Client: My target is a Rieske 2Fe-2S domain-containing protein from Mucilaginibacter: MKGFTQIQGNIFVEPCKDCGERPVVEQQKGLFIVRCPKHDSHYQTKPGFVDINDWNLKNKVHTSLGATDTKPSKEAS

My starting antibody Fv is: VH: EVQLVESGGGLVQPGGSLRLSCAASGFDLDDYATHWVRQAPGKGLEWVGAISVEDDYLNYADSVKGRFTISADTSKNTAYLQMNSLRAEDTAVYYCARIDDRSLSFSFDYWGQGTLVTVSS VL: DIQMTQSPSSLSASVGDRVTITCRASQVIINFLAWYQQKPGKAPKLLIYAYDKLASGVPSRFSGSGSGTDFTLTISSLQPEDFATYYCQQLSSTELTFGQGTKVEIK

Here is the predicted structure of the unmutated complex.
Amino acid sequence: MKGFTQIQGNIFVEPCKDCGERPVVEQQKGLFIVRCPKHDSHYQTKPGFVDINDWNLKNKVHTSLGATDTKPSKEAS
Amino acid sequence: EVQLVESGGGLVQPGGSLRLSCAASGFDLDDYATHWVRQAPGKGLEWVGAISVEDDYLNYADSVKGRFTISADTSKNTAYLQMNSLRAEDTAVYYCARIDDRSLSFSFDYWGQGTLVTVSS
Amino acid sequence: DIQMTQSPSSLSASVGDRVTITCRASQVIINFLAWYQQKPGKAPKLLIYAYDKLASGVPSRFSGSGSGTDFTLTISSLQPEDFATYYCQQLSSTELTFGQGTKVEIK
Repeated sequence: MKGFTQIQGNIFVEPCKDCGERPVVEQQKGLFIVRCPKHDSHYQTKPGFVDINDWNLKNKVHTSLGATDTKPSKEAS
Repeated sequence: EVQLVESGGGLVQPGGSLRLSCAASGFDLDDYATHWVRQAPGKGLEWVGAISVEDDYLNYADSVKGRFTISADTSKNTAYLQMNSLRAEDTAVYYCARIDDRSLSFSFDYWGQGTLVTVSS
Repeated sequence: DIQMTQSPSSLSASVGDRVTITCRASQVIINFLAWYQQKPGKAPKLLIYAYDKLASGVPSRFSGSGSGTDFTLTISSLQPEDFATYYCQQLSSTELTFGQGTKVEIK
């Protein structure tokens, strides 16, 4: 049996950087993958625990607004 | 019939080493992650770590990282827990367990009977 | 890492009582939460998976509920075979952490 588990709306996840869809969790032989629901070629976490941090890091869209960028975006973590 | 059988427990002194085995039958160990869970006498359950050969997954609880090594011999359908630098707080019954993935659940529905490790001087 | 805190640590109850055990996560978790029953000398037995789904062969007097950080196991009418220790477990992070357990004793 193969299917996707939705991630509840009150849990922050980045949308897929390539298509904008909210990621889902796929179970694979007792391990989890956080992945794009539409496209196999978009990022998927390595099978393991539910790795939302890795998903978020890999799908974070770095947006720099043009007027001023006086603070690096990398100091949070 | 899915079965997991632990063995290799015993009495060992602090600083010593011991290797536990988890023999699987009724399924191919290559196909599923194998987890180790321990329980100190009169205490609760503590996850120790897991291995999946097929998915190249290996993970440990912080409390055992650097001291314990999980491995598998797929030709014997057996997982191993190598425990080094043992401490009194490692005294526990050690279980191996498998997660049931047939119902889209992620829960330990298959457990061995456990093997007792006693670390005492 | 995510810590799971059960309440109460123990309770005394009579056959027929409604029993409620709570489990609180240190942060919001995905609903991969399980409940186990354990009797002395035995491996744990799965009762509830995915926070509210009953495992095969488990009596319907057991139910799970909750979301976010707060989860509950309920036994609607306690039976003699239900005197045991109960554990919650979260399965959605790096370590698959258990609650410390709740011992249910006969009054």

Consultant: Every structure and binding verdict here comes from computation rather than measurement.

Client: Numbering each chain sequentially, heavy-chain Y57 rests on target L31 and G48, and light-chain L91 grazes target F32 and V50. Would ordering Y57I with L91V give me a better binder?

Consultant: No, a worse one is predicted, with no reliable pose. Both side chains shrink and may lose packing, but their effects can't be separated.

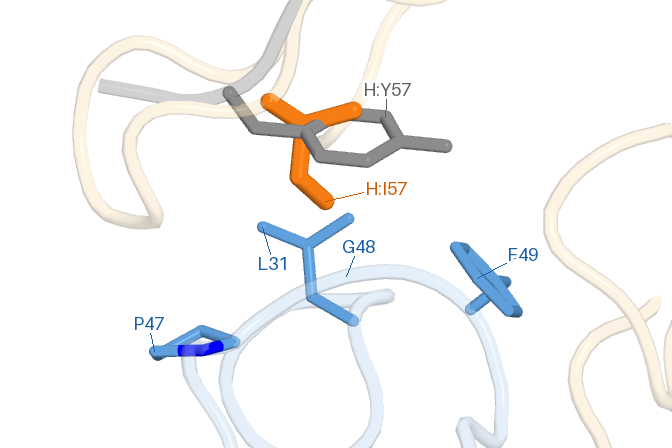
Heavy-chain Y57I overlaid on the earlier pose near target L31, P47, G48 and F49, with the old side chain gray, the new orange and the target blue. Here and below, any dashes link polar atoms that lie close in one sampled model; some don't hold up in repeat predictions, and the text doesn't count them.

Client: At that same light-chain leucine, is L91K alone worth pursuing?

Consultant: No, it is predicted to bind worse, and its placement is uncertain. A charge probably sits poorly beside the greasy target F32 and V50.

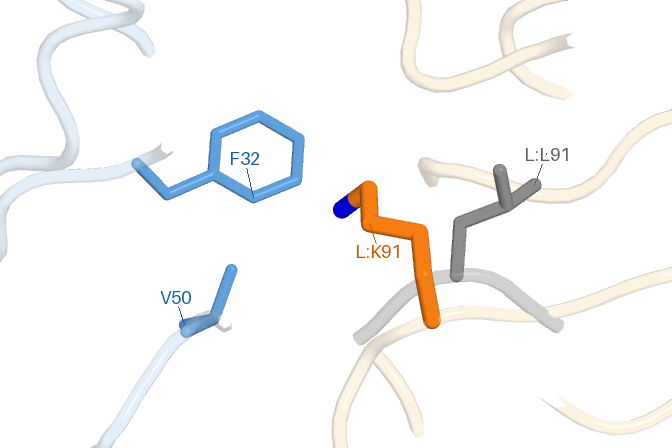
Light-chain L91K overlaid on the earlier pose near target F32 and V50.

Client: Heavy-chain D101 packs on target Q27, and heavy-chain S105 makes a backbone hydrogen bond to it. Light-chain F32 lies against target T5, V25, F32 and V50. Do D101S, S105K and F32Y together make the binder stickier?

Consultant: No, less sticky in the model, with no dependable pose. The tyrosine hydroxyl might suit that mostly nonpolar patch badly, though either heavy-chain mutation could be responsible.

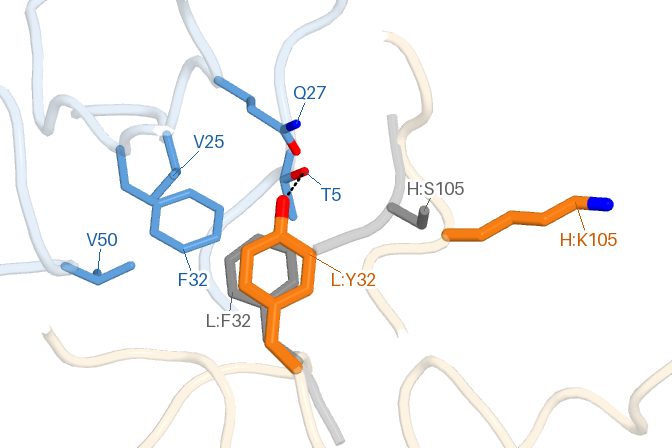
Light-chain F32Y and heavy-chain S105K with target T5, V25, Q27, F32 and V50.

Client: Heavy-chain I99 contacts target G30. Is I99V, paired with light-chain F32W on that same patch, a stronger binder?

Consultant: No, it is expected to be weaker. Without a trustworthy pose, contacts can't say whether the shorter valine or the larger ring matters.

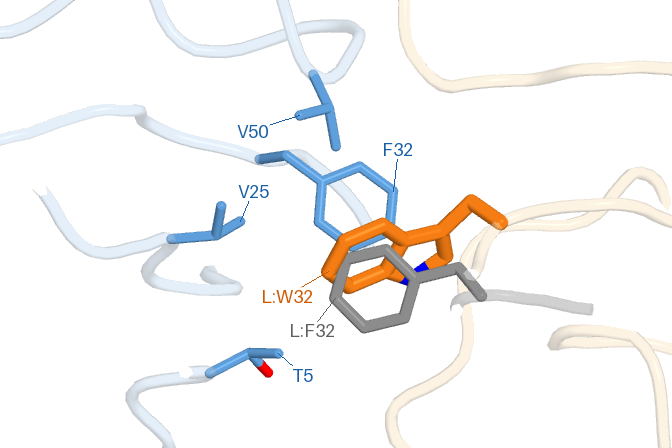
Light-chain F32W with target T5, V25, F32 and V50.

Client: Heavy-chain F106 meets target F32, and light-chain I30 meets target I11, V50 and I52. Would F106W with I30Y be a stronger or weaker candidate?

Consultant: Weaker, the prediction suggests, and no clear pose emerges. Two bulkier side chains may crowd these hydrophobic contacts.

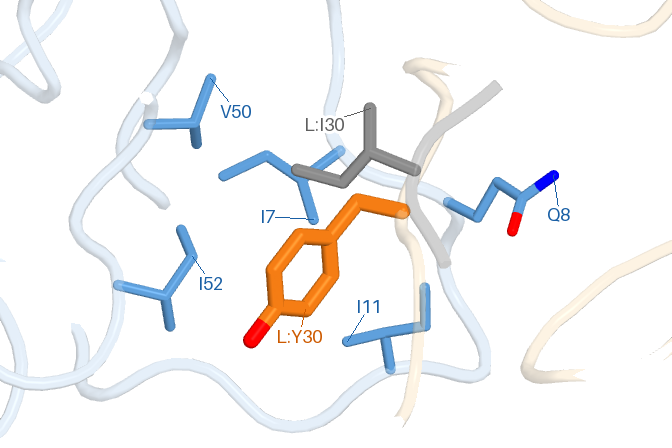
Light-chain I30Y with target I7, Q8, I11, V50 and I52.

Client: Heavy-chain E54 forms a salt bridge with target K29, and light-chain T94 packs on target F49. Does E54D with T94N improve on the reference, my best design so far?

Consultant: No, predicted binding is on a par, so the starting design stays. D54 has no steady contact, N94 only brushes target F49 and D51, and heavy-chain L104 leaves target G3. These contacts seem dispensable here.

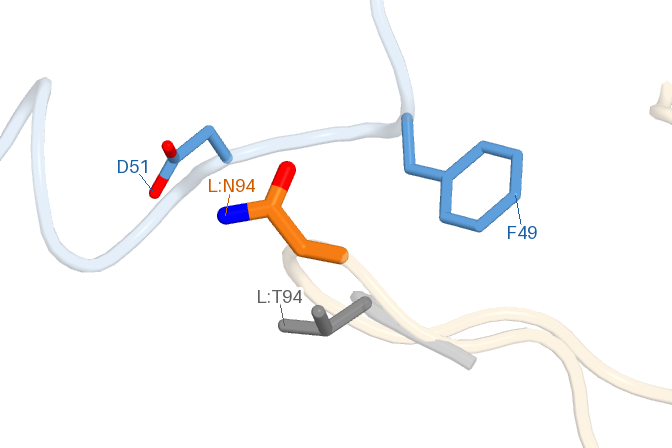
Light-chain T94N with target F49 and D51.

Client: Back at heavy-chain S105, by target Q27, and light-chain I30, on its hydrophobic cluster: would S105R with I30N give me a better binder?

Consultant: No, a far worse one is predicted, without a credible pose. Asparagine may be too polar for the cluster, or arginine too large for its site.

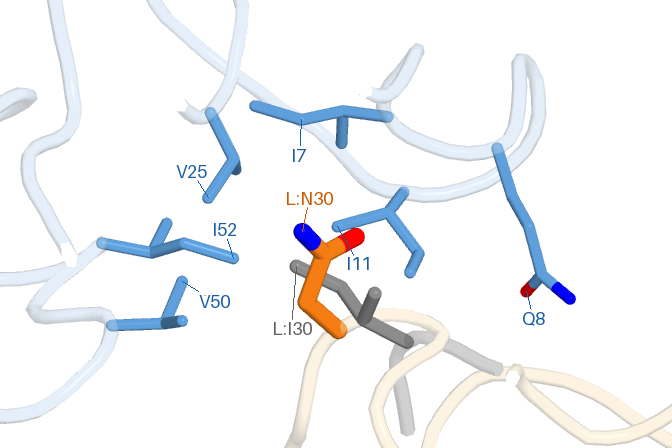
Light-chain I30N with target I7, Q8, I11, V25, V50 and I52.

Client: Is heavy-chain Y57F, at the ring resting on target L31 and G48, worth pursuing?

Consultant: Yes, it is predicted to bind better and becomes the reference. F57 keeps both contacts and adds target F49, while heavy-chain D100 and L104 gain backbone hydrogen bonds to target Q27. Losing the hydroxyl probably lets the ring settle against this nonpolar surface.

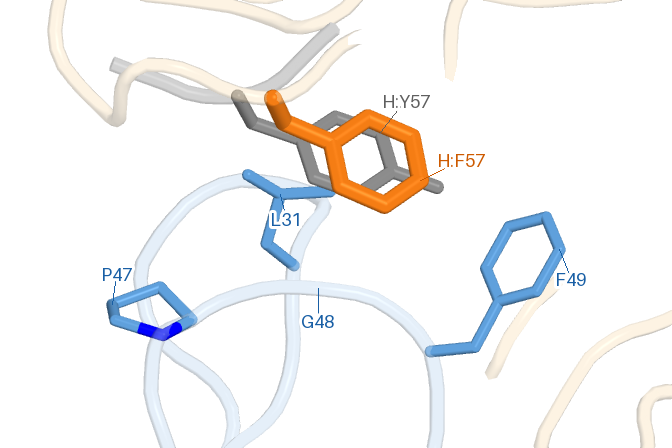
Heavy-chain Y57F with target L31, P47, G48 and F49.

Client: Heavy-chain D101 now lies against target K29. Does D101L make the binder stickier?

Consultant: No, much less sticky by prediction, and the pose becomes uncertain. Aspartate may complement the lysine's charge or shape CDR-H3 in a way leucine cannot.

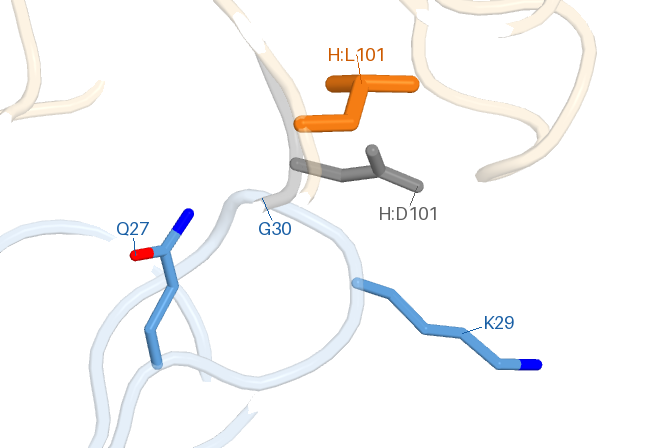
Heavy-chain D101L with target Q27, K29 and G30.

Client: Heavy-chain F106 and light-chain L91 both now pack on target F32 and F49, and light-chain S92 skims target F49 and V50. Is F106G with L91D and S92L stronger?

Consultant: No, it is modelled as weaker. L92 packs on target V50, but G106 hardly reaches target F32 and D91 keeps only target F49. Removing a ring and adding a charge likely undermines the hydrophobic core.

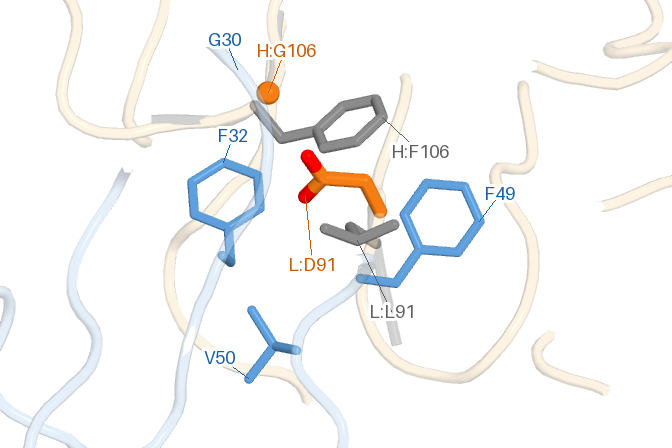
Light-chain L91D and heavy-chain F106G with target G30, F32, F49 and V50.

Client: Heavy-chain D100 has its backbone bond to target Q27, and light-chain S93 hydrogen-bonds to the backbone of target V50 and I52. Would D100Y with S93W be stronger or weaker?

Consultant: Weaker, the model suggests. Y100 only grazes target Q27, and heavy-chain D56 loses a backbone bond to target K46. W93 bonds backbone-to-backbone with target V50, packs on I52 and bonds to N53, but these apparently don't repay the losses, including serine's hydroxyl.

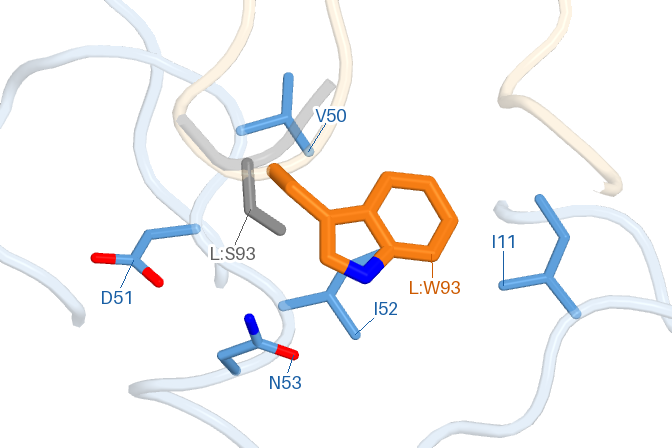
Light-chain S93W with target I11, V50, D51, I52 and N53.

Client: Heavy-chain D55 sits on target L31 and P47, and heavy-chain S103 brushes target Q27. Does D55F with S103Y improve on the reference?

Consultant: Yes, predicted binding improves, and both mutations carry forward. F55 keeps those contacts and adds target Q28, while Y103 makes none that last. Light-chain S93 gains target D51, and heavy-chain D100 loses its bond to target Q27. A ring replacing a charge on a nonpolar surface is the likely cause, though it isn't isolated.

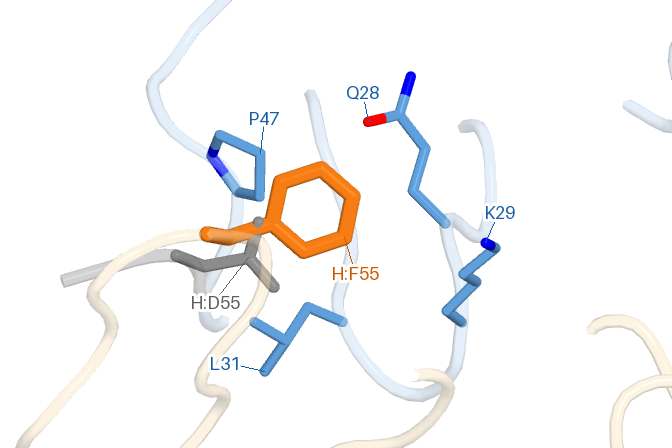
Heavy-chain D55F with target Q28, K29, L31 and P47.

Client: Heavy-chain S105 now skims target Q27 and F32, and light-chain F32 holds its original patch. Light-chain S93 bonds to the backbone of target V50 and I52 and packs on D51 and N53. Would S105A, F32W and S93T give me a better binder?

Consultant: No, a worse one is expected, although heavy-chain H35 gains target F49. A105 and W32 keep the same partners, whereas T93 retains the packing but loses the hydrogen bonds. Threonine's extra methyl may spoil their geometry.

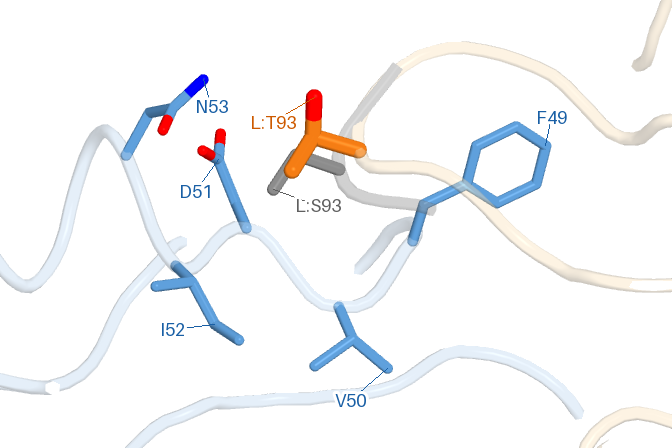
Light-chain S93T with target F49, V50, D51, I52 and N53.

Client: Heavy-chain S52 grazes target L31, heavy-chain E54 pairs with target K29, and light-chain L91 packs on target F32 and F49. Is S52Q with E54D and L91V worth pursuing?

Consultant: Yes, it is predicted to bind better and becomes the reference. Q52 packs on target L31, D54 adds packing to the salt bridge, and V91 keeps only target F49. Heavy-chain F55 takes up target K29 as heavy-chain D31 and Y32 release it. Light-chain N31 gains a backbone bond to target Q8, and light-chain I30 leaves target V50.

A closer CDR-H2 fit may explain the gain. E54D and L91V each appeared earlier without improvement, so the surrounding mutations seem to matter.

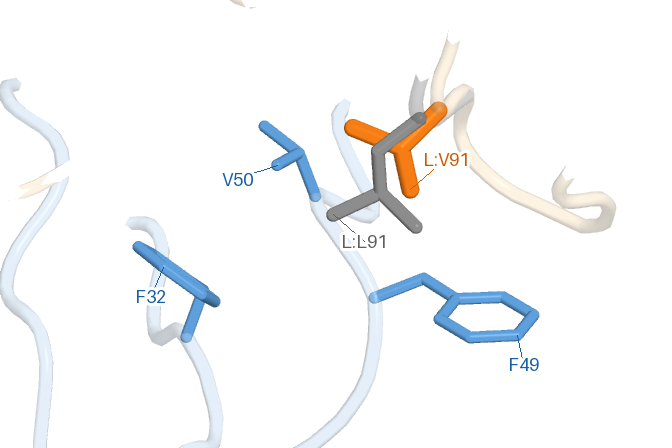
Light-chain L91V with target F32, F49 and V50.

Client: Heavy-chain F55 covers target Q28, K29, L31 and P47. Heavy-chain L104 packs on target G3 with a backbone bond to T5, and light-chain I30 rests on target I11. Do F55W, L104E and I30T make the binder stickier?

Consultant: No, less sticky in the prediction. W55 bonds to the backbone of target Q28 but loses K29, and E104 and T30 make only glancing contacts. Light-chain I29 and N31 lose their bonds to target Q8, perhaps because the smaller T30 lets CDR-L1 shift.

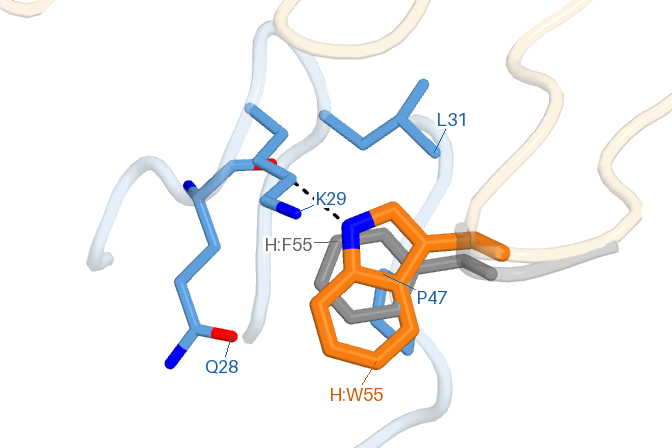
Heavy-chain F55W with target Q28, K29, L31 and P47.

Client: Which design is best overall?

Consultant: The one with heavy-chain S52Q, E54D, D55F, Y57F and S103Y plus light-chain L91V, predicted to bind far better than the start, with a confidently modelled interface: VH: EVQLVESGGGLVQPGGSLRLSCAASGFDLDDYATHWVRQAPGKGLEWVGAIQVDFDFLNYADSVKGRFTISADTSKNTAYLQMNSLRAEDTAVYYCARIDDRYLSFSFDYWGQGTLVTVSS VL: DIQMTQSPSSLSASVGDRVTITCRASQVIINFLAWYQQKPGKAPKLLIYAYDKLASGVPSRFSGSGSGTDFTLTISSLQPEDFATYYCQQVSSTELTFGQGTKVEIK

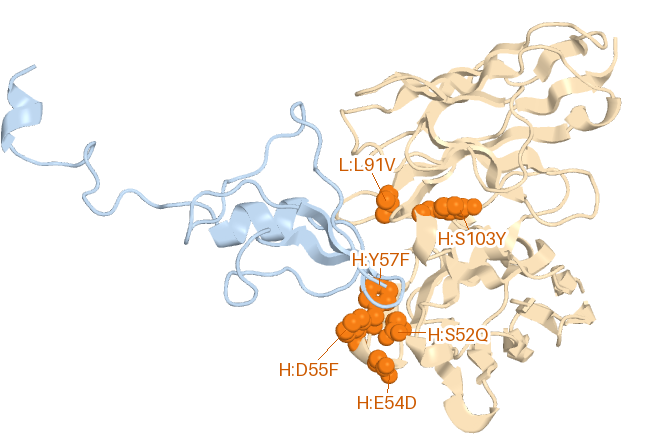
The final complex, with the target pale blue, the binder pale orange and the mutated side chains as orange spheres.

Client: What does this target want from a binder?

Consultant: The predictions favor hydrophobic packing edged by hydrogen bonds. Around target L31, they favor phenylalanines at heavy-chain 55 and 57 alongside Q52, with heavy-chain D54 pairing with target K29. Target V25, F32, F49 and V50 suit phenylalanines at heavy-chain 106 and light-chain 32 and an aliphatic residue at light-chain 91. At the edges, keep heavy-chain L104 on target G3, light-chain I30 on target I11, light-chain N31 bonded to target Q8, and light-chain S93 bonded to the backbone around target I52.

The clearest things to avoid are lysine at light-chain 91 and leucine replacing heavy-chain D101. Tryptophan substitutions and polar replacements of light-chain I30 also fare poorly in the predictions, though always alongside other mutations.